Designing a minibinder against a bacterial DUF2849 domain-containing protein

The target is a bacterial DUF2849 domain-containing protein, with this sequence: MNLITGNDLKTGAVTWWTGDGWSTLIEDAVDAGDDAEAIATREEAARRVNVPYVVEAAPGPDGTPRPSHIKERVRALGPTVRPDLTLKPDDPQAIEQVI

The starting minibinder has this sequence: SRQQYAAALADISGYEKMVEELIKKAKRKVKAGRGTASENQLKVILQDLKVLLGFVRMVKRNKGYTLDKLRKARDFIKEFMEMEKKDLEAQ

In silico complex, binder last:
Amino acid sequence: MNLITGNDLKTGAVTWWTGDGWSTLIEDAVDAGDDAEAIATREEAARRVNVPYVVEAAPGPDGTPRPSHIKERVRALGPTVRPDLTLKPDDPQAIEQVI
Amino acid sequence: SRQQYAAALADISGYEKMVEELIKKAKRKVKAGRGTASENQLKVILQDLKVLLGFVRMVKRNKGYTLDKLRKARDFIKEFMEMEKKDLEAQ
Repeated sequence: MNLITGNDLKTGAVTWWTGDGWSTLIEDAVDAGDDAEAIATREEAARRVNVPYVVEAAPGPDGTPRPSHIKERVRALGPTVRPDLTLKPDDPQAIEQVI
Repeated sequence: SRQQYAAALADISGYEKMVEELIKKAKRKVKAGRGTASENQLKVILQDLKVLLGFVRMVKRNKGYTLDKLRKARDFIKEFMEMEKKDLEAQ
């Protein structure tokens, strides 16, 4: 799977390409396939996302995309504007999504 | 052992402080780099450091991790922090 991630221009939040927009939830991310780089370039030029890039991933156990690299798995946890919070700050199982 | 677990948490607490200092530095560089070619990349580095801090705090708040998982989280926190520090200094 080829996901596209970047940062929201207004908030700075980590965001993921959904096929027709951007979401802070990696669960909403789609496989952009061979079009991923072209989509990233288009979306950046249109000023809809900041510094987008393509991320390799595989389907996780529940169908949620799991990025190949741990940095992107950490980004998936915490697209918040509050640096001391993740989307799942009290979930003891959230480390399994990363490690 | 309990001693090894406490030592890993102490390492993570040290990295937390270092990440907090890197965030302060990144904020200053974003402000100083406003309107320059570096601005967008500096904002990404700042956000990545904030995401890392959130992960560090999540690890510290939750109990019941195995020593192996805690040590893996510690080693990753160090590695991610050092990569972002290098990128920040390059801007």

All structures and binding outcomes described here are computed, and none has been measured.

What happens on mutating phenylalanine 80 to valine, in the binder's third helix, where the ring rests against target Lys71 and Val74?

Prediction: The modelled interface improves, and this mutant becomes the best design so far. Val80 meets target Ile70 instead, and binder Asp48 settles against target Arg75. A smaller side chain may let the helices sit more comfortably.

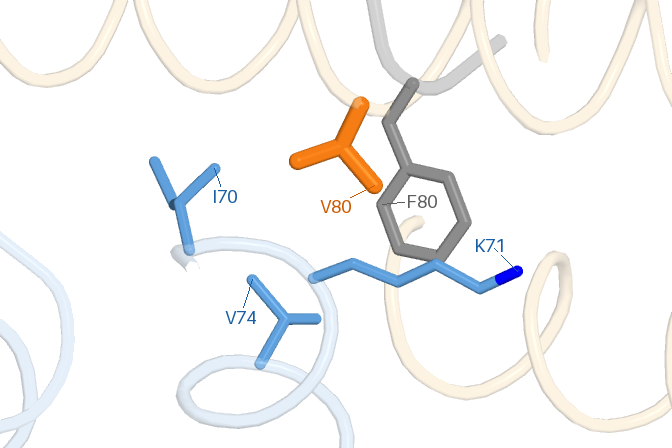
Phenylalanine 80 to valine, with the old side chain gray, the new one orange, and target Ile70, Lys71 and Val74 blue. These views use one predicted model apiece and draw its polar contacts as dashes; some don't hold up in repeat predictions, and the text doesn't count them.

Next door, binder Glu79 only grazes target Ile70. What does changing glutamate 79 to glutamine do?

Prediction: The mutation is predicted to be harmless but brings no gain, and is not kept. Gln79 lies closer against Ile70, perhaps offset by the loss of binder Arg61's salt bridge to target Asp90.

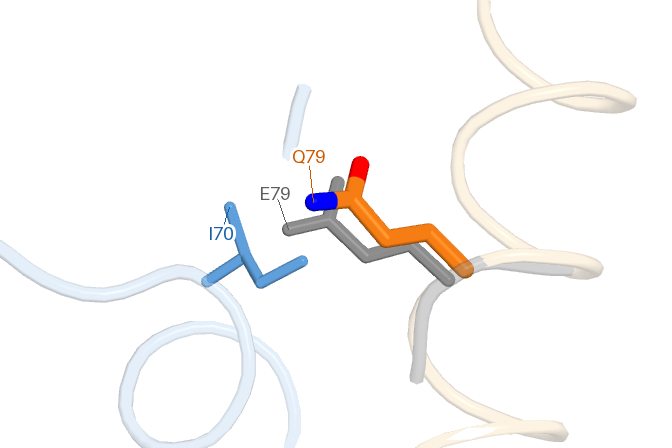
Glutamate 79 to glutamine, beside target Ile70.

In the binder's second helix, Asn40 makes a backbone hydrogen bond with target Asn50, and Gln47 touches target Gly12. How does asparagine 40 to tyrosine fare together with glutamine 47 to histidine?

Prediction: This mutant is expected to be a far weaker binder. It cannot be placed reliably on the target, so contacts offer no explanation and neither mutation can be singled out.

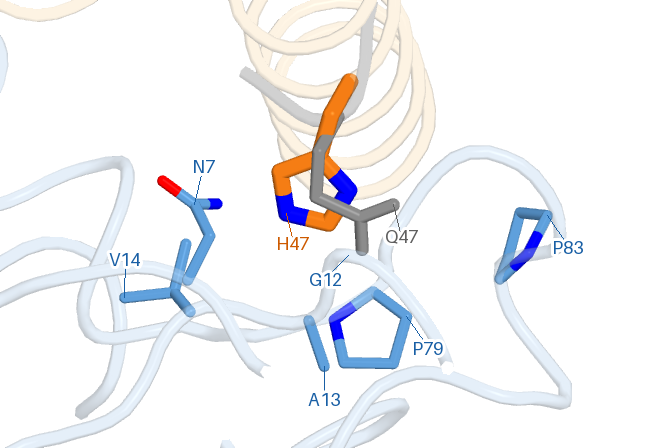
Glutamine 47 to histidine, with target Asn7, Gly12, Ala13, Val14, Pro79 and Pro83.

What about glutamate 79 to tryptophan, at the binder position that brushes target Ile70?

Prediction: The change is predicted to be very harmful, leaving no dependable model of the complex. Since glutamine is tolerated, the ring's bulk is a likelier cause than the lost charge.

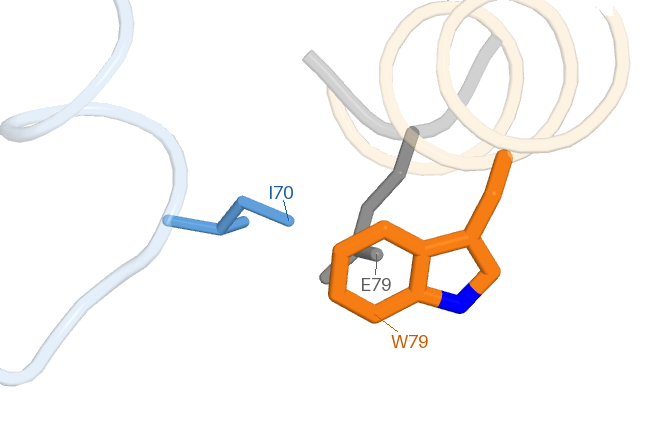
Glutamate 79 to tryptophan, beside target Ile70.

Binder Asn62, in the loop between the second and third helices, leans on target Pro92. What follows from asparagine 62 to alanine?

Prediction: The modelled interface holds steady, and the mutation is not adopted. Ala62 only skims target Ile95, suggesting that the Pro92 contact is dispensable.

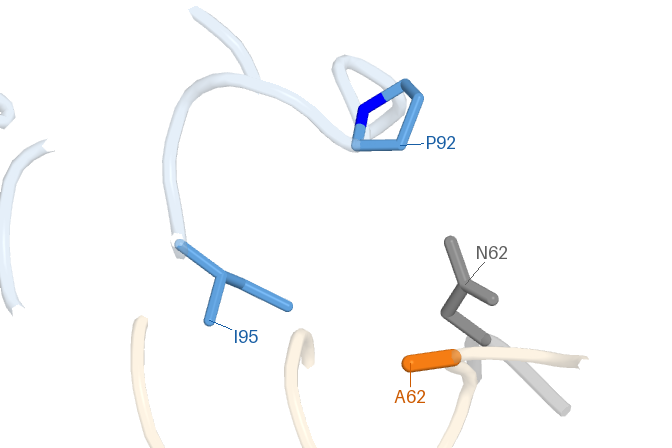
Asparagine 62 to alanine, with target Pro92 and Ile95.

Binder Val80 sits against target Ile70. What is the effect of valine 80 to methionine?

Prediction: The modelled interface deteriorates. Met80 reaches target Lys71, as phenylalanine does, and binder Asp48 loses its close fit against target Arg75. Both larger residues fare worse than valine, so this spot seems to suit a compact one.

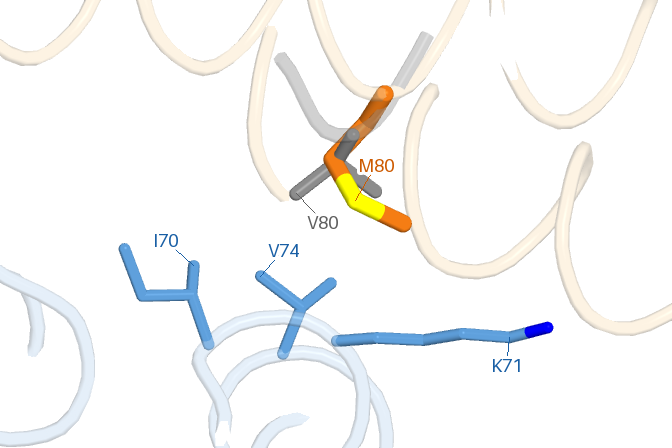
Valine 80 to methionine, with target Ile70, Lys71 and Val74.

Phe55, in the binder's second helix, nestles among target Leu77, Ile95 and Val98. How does phenylalanine 55 to tyrosine turn out?

Prediction: A much weaker binder is expected. Tyr55 touches the same residues, so its contacts alone do not explain the drop. Burying a polar hydroxyl in this greasy patch is probably costly.

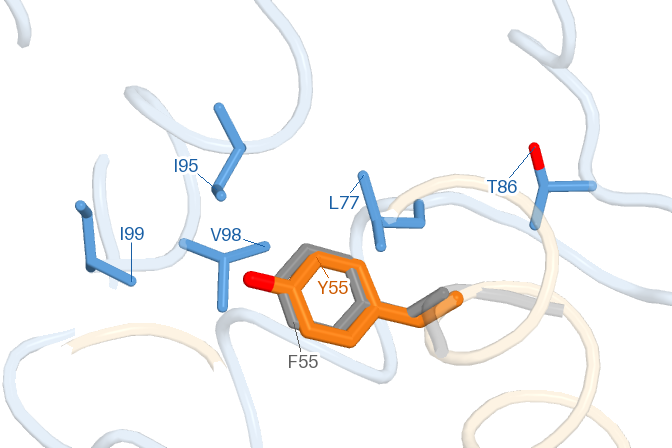
Phenylalanine 55 to tyrosine, among target Leu77, Thr86, Ile95, Val98 and Ile99.

On the same helix, Gln47 touches target Gly12, while Val51 meets target Val74 and Gly78. What comes of pairing glutamine 47 to arginine with valine 51 to isoleucine?

Prediction: The modelled interface deteriorates sharply. Arg47 hardly reaches target Asn7 and Gly12, and Ile51 contacts target Val74 and Arg75. Extra bulk, or positive charge near Arg75, could be responsible, but the mutations cannot be separated.

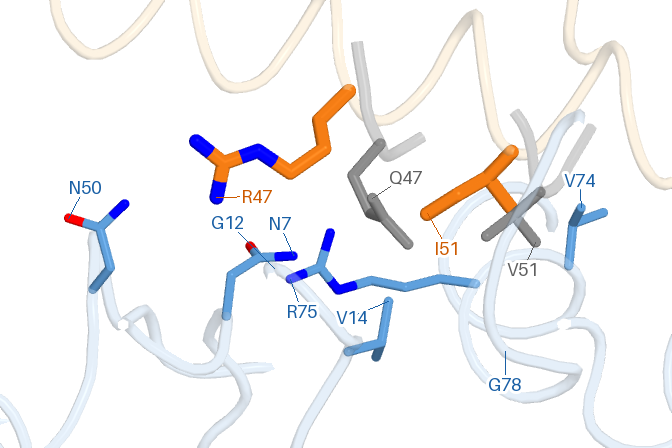
Glutamine 47 to arginine and valine 51 to isoleucine, with target residues including Gly12, Val74, Arg75 and Gly78.

The binder's loop residue Tyr65 touches target Ile95 and hydrogen-bonds to the backbone of target Pro92. What if tyrosine 65 to leucine is combined with glutamate 79 to glutamine, at the fringe of target Ile70?

Prediction: The pair is predicted to be helpful, and both mutations join the best design so far. Leu65 keeps the Ile95 contact, binder Val59 and Asn62 close in on that residue too, and Gln79 rests on Ile70. Glutamine alone makes little difference, which points to snugger packing around the leucine, though the two may cooperate.

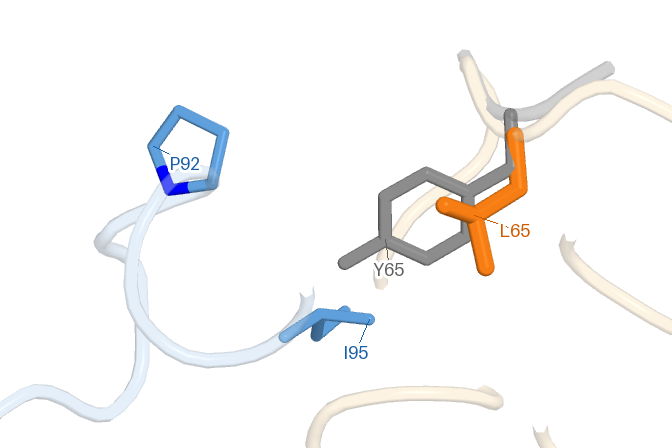
Tyrosine 65 to leucine, with target Pro92 and Ile95.

Lys69, in the binder's third helix, touches target Ile99 and forms a salt bridge with target Glu96. What does lysine 69 to tryptophan do?

Prediction: This mutant is expected to be a far weaker binder. Trp69 keeps both neighbors but cannot pair with the negative charge, which likely matters. Binder Arg61 and Lys72 also lose hydrogen bonds to the target backbone.

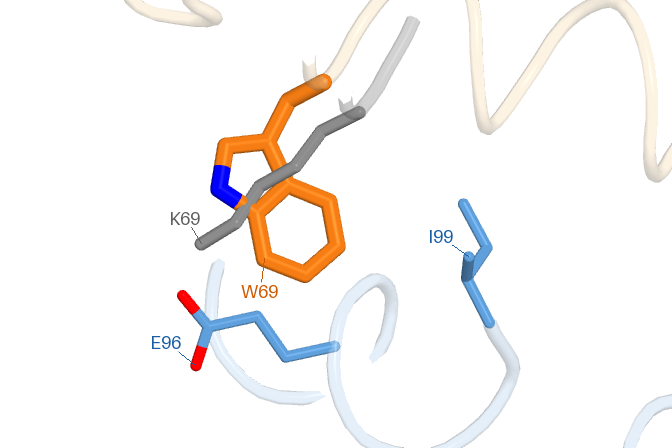
Lysine 69 to tryptophan, with target Glu96 and Ile99.

Gly54, in the binder's second helix, lies just within reach of target Pro83 and Thr86. How does glycine 54 to leucine compare?

Prediction: Modelled binding is about the same, so glycine stays. Leu54 meets target Val81 and Thr86, but binder Arg61 loses its hydrogen bond to the backbone of target Pro89, possibly cancelling any benefit.

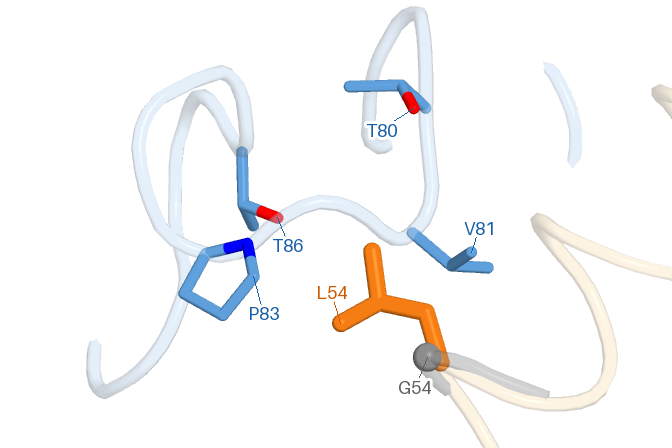
Glycine 54 to leucine, with target Thr80, Val81, Pro83 and Thr86.

Nearby, binder Leu52 presses against target Val74. What is the result of leucine 52 to isoleucine?

Prediction: The swap is predicted to be harmless, though it is not carried forward. Ile52 only grazes Val74, so a looser contact seems acceptable from a hydrophobic residue of equal size.

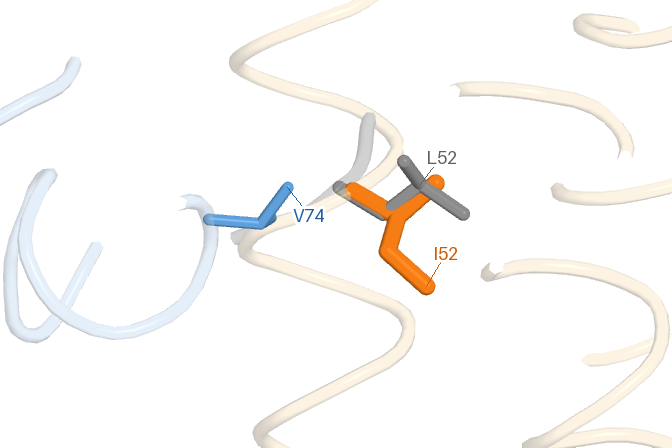
Leucine 52 to isoleucine, beside target Val74.

Phe76, in the binder's third helix, spans target Ile70 and Ile99. What happens with phenylalanine 76 to methionine?

Prediction: The modelled interface neither improves nor deteriorates, and the best design so far stands. Met76 keeps both partners and adds target Val98, suggesting that an aromatic ring is unnecessary.

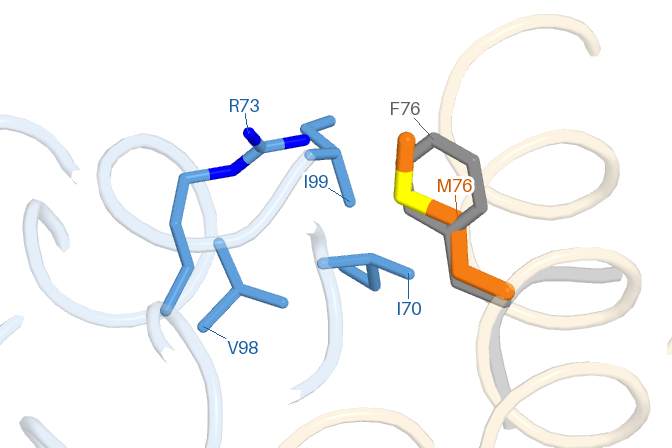
Phenylalanine 76 to methionine, with target Ile70, Arg73, Val98 and Ile99.

Val44, in the binder's second helix, contacts target Asn7 and Val51, while Lys72, in its third, touches target Ile99 and hydrogen-bonds to that residue's backbone. How do valine 44 to glycine and lysine 72 to glutamate fare together?

Prediction: They are predicted to be very harmful. Gly44 retains only a faint touch on Asn7, and Glu72 stays against Ile99 without the hydrogen bond. Glycine removes packing and can destabilize a helix, while glutamate may be repelled by the carboxylate ending the target chain. Either could be to blame.

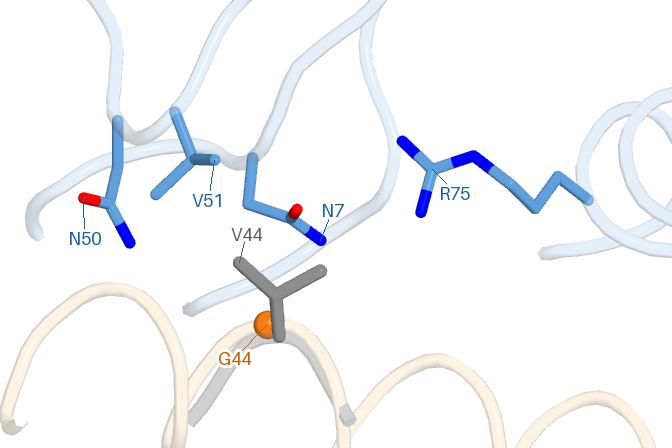
Valine 44 to glycine, with target Asn7, Asn50, Val51 and Arg75.

Back where binder Leu52 meets target Val74, what does leucine 52 to phenylalanine bring?

Prediction: A weaker binder is expected. Phe52 still touches Val74, but contacts elsewhere slip, including binder Asn40's backbone hydrogen bond with target Asn50. A ring bulkier than leucine or isoleucine may nudge the helix out of place.

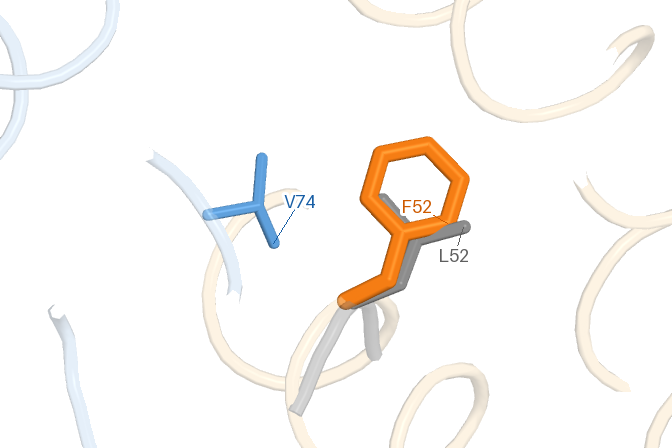
Leucine 52 to phenylalanine, beside target Val74.

And phenylalanine 55 to methionine, where the binder's ring lies among target Leu77, Ile95 and Val98?

Prediction: The modelled interface deteriorates. Met55 holds Leu77 and Val98 but lets go of Ile95. It probably fills the patch less fully than phenylalanine, while avoiding the steeper cost of tyrosine's hydroxyl.

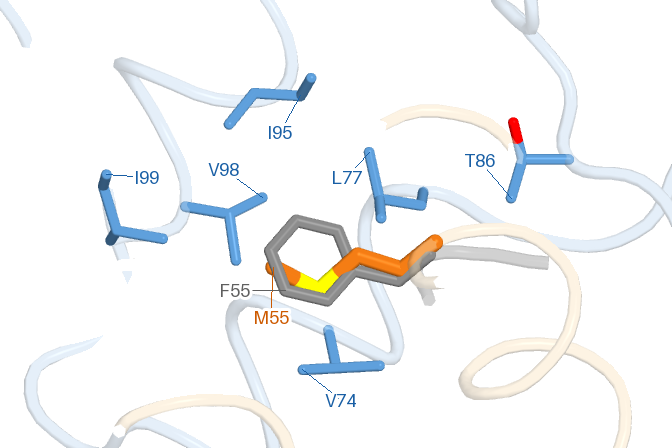
Phenylalanine 55 to methionine, with target residues including Leu77, Ile95 and Val98.

Binder Phe76 still lies across target Ile70 and Ile99. What follows from phenylalanine 76 to alanine?

Prediction: This mutant is expected to be a stronger binder and becomes the best design so far. Ala76 touches only Ile70, and binder Lys72 loses its hydrogen bond to Ile99, so the contacts do not explain the gain. Alanine favors helices and may relieve crowding that methionine does not.

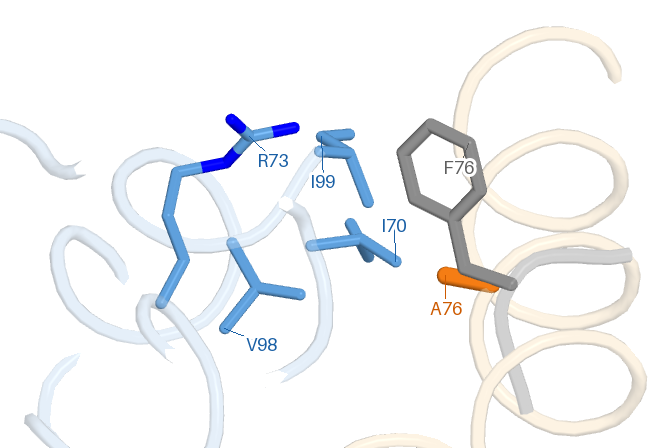
Phenylalanine 76 to alanine, with target Ile70, Arg73, Val98 and Ile99.

The best design overall carries tyrosine 65 to leucine, phenylalanine 76 to alanine, glutamate 79 to glutamine and phenylalanine 80 to valine. Its interface is modelled with confidence, and it is expected to be a far stronger binder than the starting design.

Its sequence is: SRQQYAAALADISGYEKMVEELIKKAKRKVKAGRGTASENQLKVILQDLKVLLGFVRMVKRNKGLTLDKLRKARDAIKQVMEMEKKDLEAQ

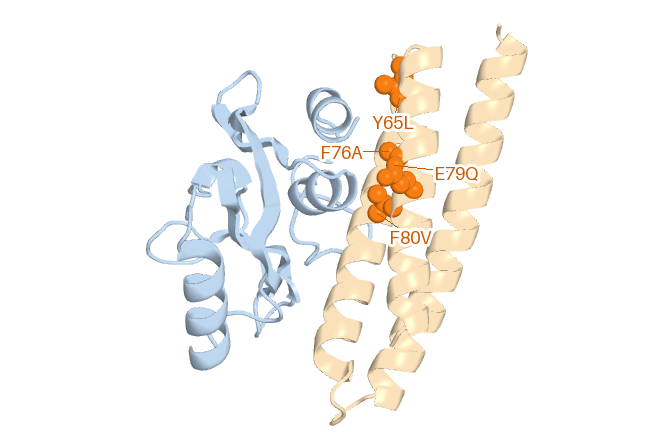
The final complex, with the target pale blue, the binder pale orange, and side chains that differ from the start as orange spheres.

Against this target, the predictions favor a nonpolar cluster around target Leu77, Ile95 and Val98. Binder Phe55 is its center, preferred over methionine and especially tyrosine, with Met58, Val59 and Leu65 alongside. Binder Val51 and Leu52 cover target Val74, and position 52 suits a medium aliphatic side chain. Facing target Ile70, the compact binder residues Ala76 and Val80 do better than phenylalanine or methionine.

Around this core, the favored design pairs binder Lys69 with target Glu96, binder Asp48 with target Arg75, and binder Glu84 and Asp87 with target Lys71, although only Lys69 is probed by mutation. The predictions also favor keeping binder Asn40, Val44, Gln47, Val51 and Lys72, on the evidence of paired mutations alone. They disfavor a hydroxyl on the ring at binder position 55 and bulky aromatic residues at 52, 69, 76, 79 and 80.